Student: The target is a glyoxalase/fosfomycin resistance/dioxygenase domain-containing protein from Gammaproteobacteria.

Target sequence: MQVEDIKVFIPSQDFALSKAFYLAMGFSIIFETAQVCEFENGDCSFLLQNFYHEGLANNLMVQLVVSSVGDVHKTLQSLTEFGIKFSEPEIVPWGNVLHLWGPAGELWHITQFSESS

Starting antibody Fv, each chain numbered sequentially: VH: EVQLVESGAEVKKPGASVKVSCKASGYTFTDVFMHWVRQAPGQRLEWMGWINPKYGATKYSQKFQDRVTITRDTSASTAYMELSSLRSEDTAIYYCARSRERSPGEYGPSYLLVLDYWGQGTLVTVSS VL: QSALTQPASVSGSPGQSITISCTGTSSDVRNLKYVSWFQQHPGKAPKLMLYDVSKRPSGVSSRFSGSKSGNTASLTISGLQAEDEADYYCSSRARRSTLVFGGGTKLTVL

Predicted structure:
């Protein structure tokens, strides 16, 4: 088996609202239709879909590995009109983590891994 | 009929910047990615980057990312490429080229990798 | 050294068929399913001849065809004509949404 990629489907209840949120977070749209929108940042991408199922959406968890949880936290504080929720950053054994619930309740673990000196 | 018309030739000194324009017509400017590609005399084509004109998002080649800035003016249907800190090896023809349009029923980003229409090219000469 | 390798030159006589290869040489350029081919005459902008390995844009002669096998894509020109004398470039997806061009192949019609 030769794997070329793994991409996650992210649900939306309001496709336009979720699209605007992920743009404002700093992702770039590289492909879009009325049904799906592919977002990219660096070498990573995901698919926002115009589809919602409560059971699927509420059991989805994705880790987003970032350079700075503090920078992401600052960005999220300016985006509350999108119907998101997020935690304060918290230090855990593997790094600094904040939890983000997107506009359709999709859970992201925003993670900055610990550095060793 | 799709047309991409670039600005005229430029002569610059080392250390200056140049900004080349590309005016698009014959299609919906915001629906199609715009790329910039350069070619030094007798050399290969080099991809510099793209812009999604609808959102203004850009992606740059690693070689150029520190010196290139791609922008657009959607009201003028025009893309721009600015290259700073010019050196003599930046002497080249600079092309704009658009991605093909997405086909009906096509799902996926492969269309953005296909450069179906090109500008005429802008010669930028960098000399003392 | 490009991530896509092309022969520096090829030649053929009028009426012959010739093939130009484009080989991916790095892990960033795999499967070559997004290969395009461009023809460039001296002093002119490149022209798209093929995309997605083998698809021809409207207005491109059926004498131009494309294929791939493994990590090598091929452009074949049948019924070679004098006006086919040009430089030919392949391009492919590198990482995600980025592009890379091959070094180019000069076709001479003898």
């Amino acid at each position: 088996m030769q794997v070329e990629d793994i991409k996650v489907f992210i649900p939306s209840q309001d496709f336009a609202l979720s699209k605007a949120f992920y743009l404002a977070m700093g992702f770039s749209i590289i492909f879009e239709t009325a049904q799906v929108c592919e977002f990219e940042n660096g070498d990573c991408s995901f698919l926002l879909q115009n589809f919602y199922h409560e059971g699927l959406a509420n059991n989805l968890m994705v880790q987003l590995v970032v350079s700075s949880v503090g920078d992401v936290h600052k960005t999220l504080q300016s985006l509350t009109e999108f119907g998101i929720k997020f935690s304060e950053p918290e230090i855990v054994p593997w790094g600094n983590v904040l939890h983000l619930w997107g506009p359709a309740g999709e859970l992201w673990h925003i993670t900055q891994f610990s550095e060793s000196s | 009929e799709v047309q991409l018309v670039e600005s005229g030739a430029e002569v610059k000194k080392p250390g200056a910047s140049v900004k080349v324009s590309c005016k698009a017509s014959g299609y919906t400017f915001t629906d199609v990615f715009m790329h910039w590609v350069r070619q030094a005399p007798g050399q290969r084509l080099e991809w510099m980057g793209w812009i999604n004109p609808k959102y203004g998002a850009t992606k740059y080649s690693q070689k150029f990312q520190d010196r290139v800035t791609i922008t657009r003016d959607t009201s003028a249907s025009t893309a721009y490429m600015e290259l700073s800190s010019l050196r003599s090896e930046d002497t080249a023809i600079y092309y704009c080229a658009r991605s093909r349009e997405r086909s009906p029923g096509e799902y996926g980003p492969s269309y953005l990798l296909v450069l179906d229409y090109w500008g005429q090219g802008t010669l930028v000469t960098v000399s003392s | 050294q490009s991530a896509l390798t092309q022969p520096a030159s090829v030649s053929g006589s009028p009426g012959q068929s010739i093939t130009i290869s484009c080989t991916g040489t790095s892990s960033d350029v795999r499967n070559l399913k997004y290969v395009s081919w461009f023809q460039q005459h001296p002093g002119k902008a490149p022209k798209l001849m093929l995309y997605d390995v083998s698809k021809r844009p409207s207005g491109v002669s059926s004498r131009f065809s494309g294929s791939k096998s493994g990590n090598t894509a091929s452009l074949t020109i049948s019924g070679l004509q004098a006006e086919d004398e040009a430089d030919y470039y392949c391009s492919s997806r590198a990482r995600r949404s980025t592009l890379v061009f091959g070094g180019g192949t000069k076709l001479t019609v003898l």

Tutor: Every structure and binding outcome here is a computed prediction rather than a measurement.

Student: Does changing heavy-chain H:F33M and light-chain L:R95N improve binding?

Tutor: No, predicted binding is far worse, and the variant has no reliable pose. H:F33 rests against I30 (unprefixed residues are the target's), while L:R95 has no stable contact. Flexible methionine may replace the flat ring poorly, but either change could be responsible.

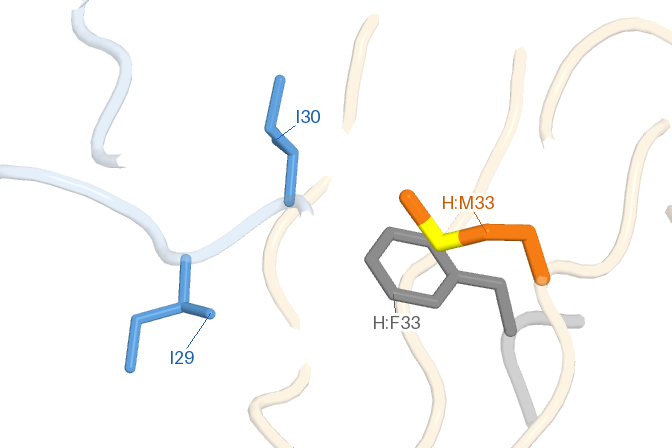
H:F33M near I29 and I30, with the old side chain gray, the new one orange and target residues blue. The close-ups each come from a single predicted structure, whose polar contacts are dashed; some don't hold up in repeat predictions, and the text doesn't count them.

Student: Is binding preserved with H:K59Y and L:R96N?

Tutor: No, it is predicted to fall sharply, with no clear placement. In the parent sequence, H:K59 forms a salt bridge with E40 and a hydrogen bond to the G42 backbone, and L:R96 lies against D43. Removing positive charges beside this acidic patch is a plausible cause.

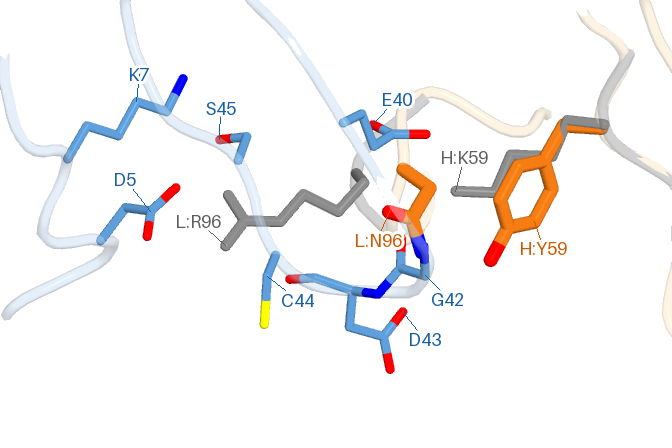
H:K59Y and L:R96N near E40, G42 and D43, overlaid on the parent's pose.

Student: With H:F33I, H:Y107M and L:N31H, would binding suffer?

Tutor: Yes, severely in the prediction, which yields no trustworthy pose. The changes remove the rings lying against I30 and F31, plus the amide that hydrogen-bonds to E4. Their effects can't be separated.

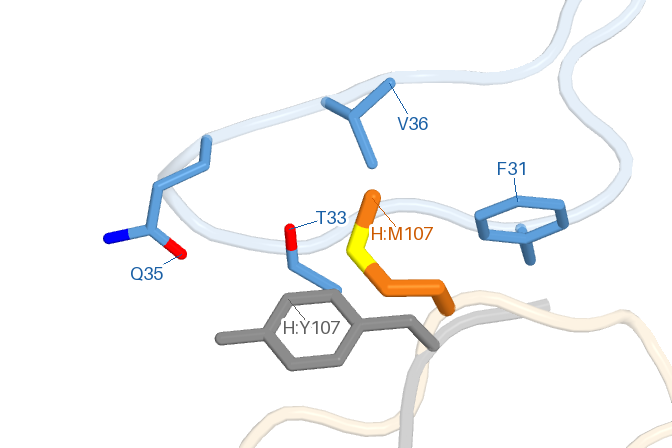
H:Y107M near F31 and T33.

Student: Would a variant with H:R102Y, H:G108V and L:R30F lose grip?

Tutor: Yes, its modelled grip loosens. The tyrosine keeps H:R102's contact with F31 and adds T33, but the valine loses glycine's faint touch on F31, and L:F30 only grazes E4. Elsewhere, H:P109 leaves I30, L:N31 loses its hydrogen bond to E4, and L:R93 approaches the similarly charged K7. Those shifts probably outweigh the gain.

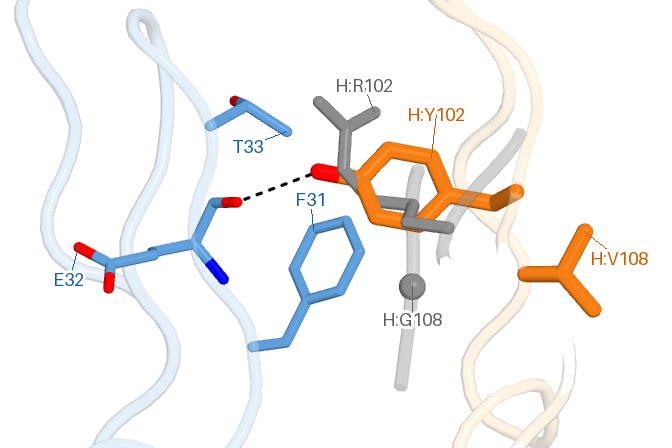
H:R102Y and H:G108V near F31, E32 and T33.

Student: Do H:K59M, H:R102T and L:R96H improve binding?

Tutor: No, predicted binding is much worse, without a dependable pose. Methionine resembles lysine in length but cannot form a salt bridge with E40. The arginines against F31 and D43 also disappear, so the blame may be shared.

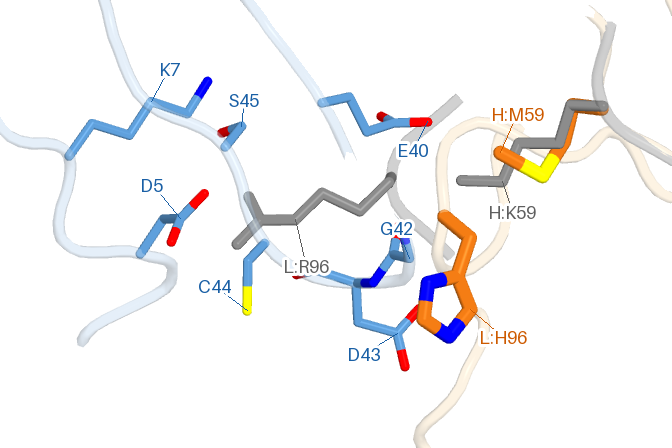
H:K59M and L:R96H near E40, G42 and D43, overlaid on the parent's pose.

Student: Is binding preserved with H:K59Y, H:Y111F and H:L112V?

Tutor: No, computed binding drops steeply and the pose is unresolved. H:Y111 and H:L112 only brush the I30–F31 patch, and their changes are conservative. That makes H:K59 the likeliest culprit, though it never changes alone.

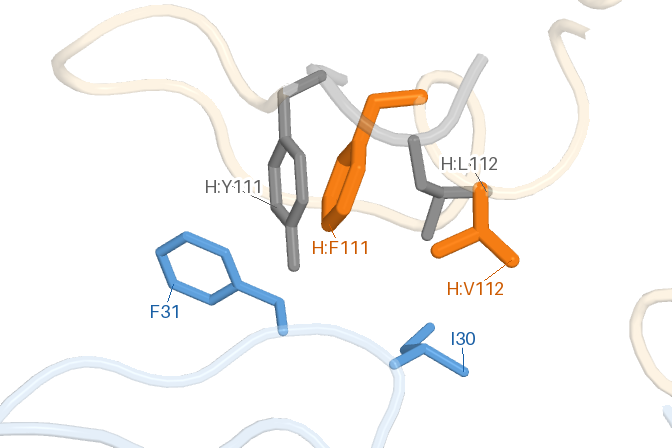
H:Y111F and H:L112V near I30 and F31.

Student: With H:A57S, H:E106D and H:Y107T, would binding suffer?

Tutor: No, predicted binding improves, and this becomes the parent sequence. Serine stays against S28, as alanine did. Aspartate still skims F31 but no longer T33, and threonine merely grazes F31, where tyrosine packed. These contacts don't explain the gain. However, H:P109 now reaches F31 and E38 as well as I30, and L:R96 adds a salt bridge with D5, a hydrogen bond to the D43 backbone and contact with C44. The antibody may be settling in more closely.

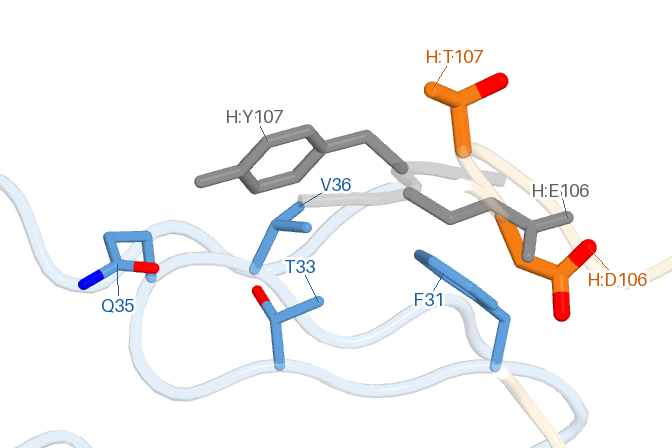
H:Y107T and H:E106D near F31 and T33.

Student: Would adding H:T107V and H:P109L cost it grip?

Tutor: Yes, its predicted grip loosens greatly. Valine grazes F31 just as threonine does, but leucine keeps only I30, giving up F31 and E38. Proline's rigid ring may hold CDR-H3 in a shape that fits this strand surface.

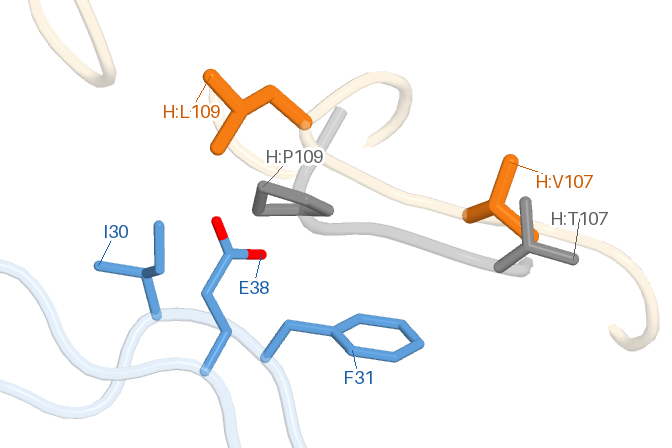
H:P109L and H:T107V near I30, F31 and E38.

Student: Do H:G108T, L:R96N and L:S97A improve binding?

Tutor: No, modelled binding is far worse, with no convincing pose. Alanine lacks the hydroxyl that bonds L:S97 to E40, and asparagine cannot reproduce L:R96's salt bridge with D5. Threonine may also constrain the loop where glycine skims F31.

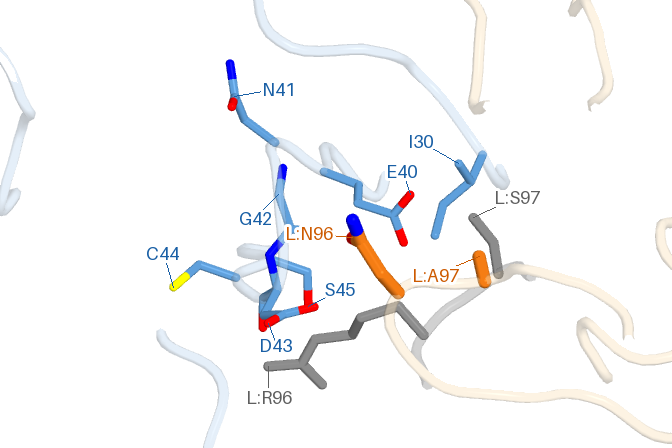
L:R96N and L:S97A near E40 and D43, overlaid on the parent's pose.

Student: Is binding preserved with H:N52D, H:Y55L and L:R96M?

Tutor: No, it is predicted to be greatly reduced, and placement is uncertain. H:N52 hydrogen-bonds to the I29 backbone, and aspartate has no side-chain donor. H:Y55 lies against L23, I29 and E32 and hydrogen-bonds to E32, which leucine cannot do. Methionine also removes the charge facing D5.

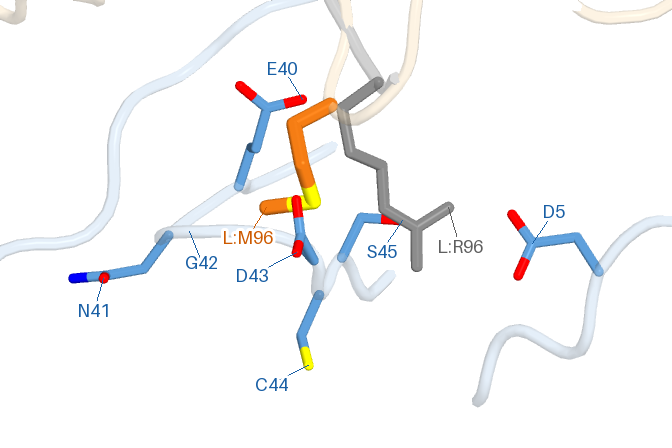
L:R96M near D5 and D43, overlaid on the parent's pose.

Student: With H:Y55W, L:R96Y and L:S97D, would binding suffer?

Tutor: Yes, heavily in the prediction, with no credible pose. Tryptophan lacks the hydroxyl suited to E32, tyrosine cannot pair charges with D5, and aspartate would put negative charge beside E40. Any of these could contribute.

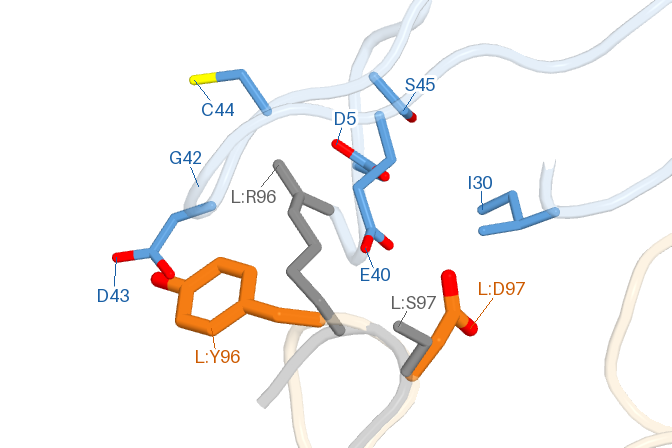
L:R96Y and L:S97D near D5, E40 and D43.

Student: Would a variant with H:G105E and L:R96G lose grip?

Tutor: No, its predicted grip tightens, so it becomes the parent sequence. Heavy position 105 makes no lasting contact before or after. Glycine gives up L:R96's bonds and only brushes E40, G42 and D43, but L:S97 gains a backbone hydrogen bond to E40, and L:R95 now forms a salt bridge with D43. Glycine may let CDR-L3 rearrange, though H:G105E could contribute. So the arginine is dispensable here, and its loss need not explain the earlier setbacks.

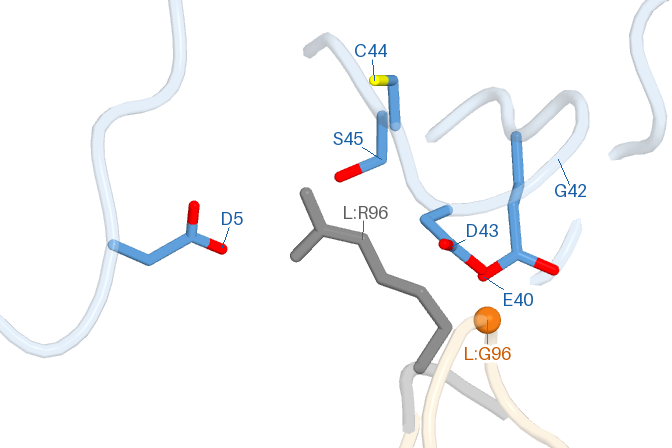
L:R96G near D5, E40 and D43.

Student: Do H:P109K and L:G96L improve binding?

Tutor: No, computed binding is much worse, and no pose stands out. Lysine might seem suited to E38, but it replaces the proline nestled against I30, F31 and E38. Leucine may also crowd the loop beside G42 and D43.

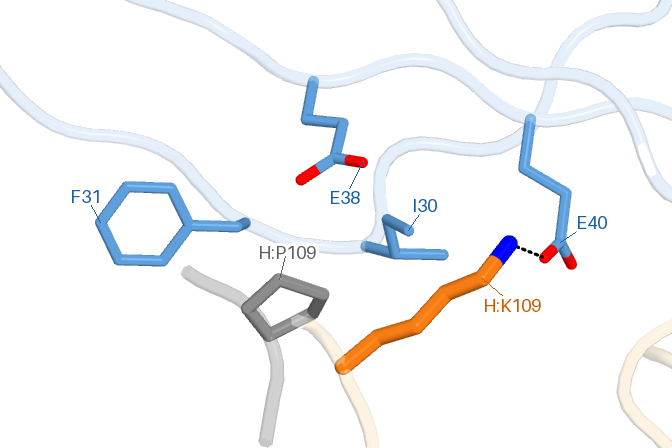
H:P109K near I30, F31 and E38.

Student: Is binding preserved with H:G108F, H:P109H and H:Y111N?

Tutor: No, predicted binding is reduced. In the parent sequence, H:G108 skims F31, H:Y111 now packs against it, and H:P109 spans I30, F31 and E38. None of the replacements keeps a stable contact, suggesting this stretch of CDR-H3 disengages.

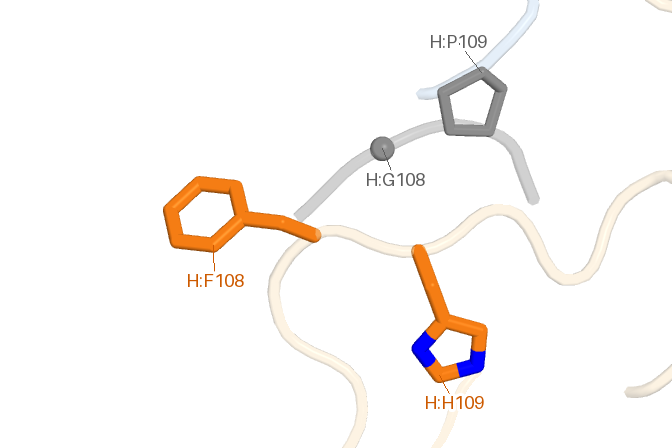
H:P109H and H:G108F, with the parent overlaid on the new pose and no target residue near enough to draw.

Student: With H:S57W, H:L112P and L:S97G, would binding suffer?

Tutor: Yes, predicted binding suffers badly, leaving no reliable pose. Tryptophan may be too large beside S28, proline may distort the loop where H:L112 now lies against I30, and glycine removes the hydroxyl bonded to E40.

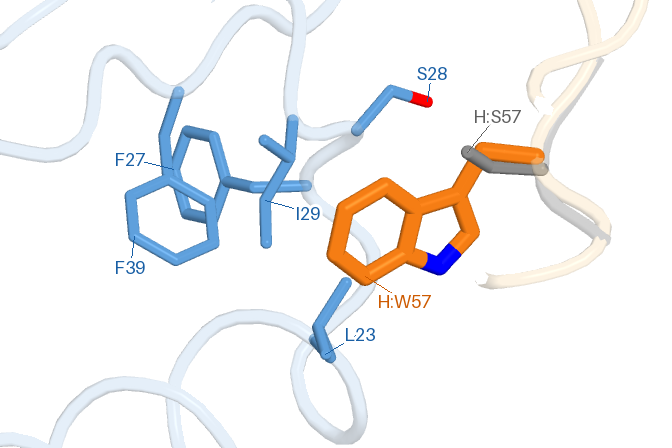
H:S57W near L23, S28 and I29, overlaid on the parent's pose.

Student: Which design comes out best?

Tutor: The one carrying H:A57S, H:G105E, H:E106D, H:Y107T and L:R96G. Its predicted binding is far better than the start's, although the interface is modelled with only moderate confidence.

Final sequence: VH: EVQLVESGAEVKKPGASVKVSCKASGYTFTDVFMHWVRQAPGQRLEWMGWINPKYGSTKYSQKFQDRVTITRDTSASTAYMELSSLRSEDTAIYYCARSRERSPEDTGPSYLLVLDYWGQGTLVTVSS VL: QSALTQPASVSGSPGQSITISCTGTSSDVRNLKYVSWFQQHPGKAPKLMLYDVSKRPSGVSSRFSGSKSGNTASLTISGLQAEDEADYYCSSRARGSTLVFGGGTKLTVL

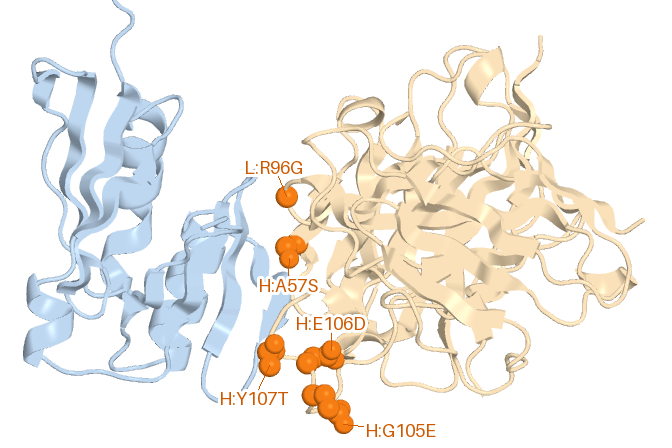
The final complex, with the target pale blue, the antibody pale orange and changed side chains as orange spheres.

Student: What does this target want from a binder?

Tutor: The predictions favor nonpolar cover for I30 and F31, supplied by H:F33, H:W50, H:P109, H:Y111 and H:L112, with H:R102 also against F31. Around that patch, they favor positive charges and hydrogen-bond donors facing acids: H:K54 and H:Y55 at E32, H:K59 and L:S97 at E40, L:R95 at D43, and L:N31 and L:K33 at E4. H:N52's amide suits the I29 backbone.

Small residues fit at heavy positions 57 and 108 and light position 96. The predictions disfavor replacing H:P109, removing H:K59's charge or losing L:S97's hydroxyl. Since every variant combines changes, these preferences for individual positions remain inferences.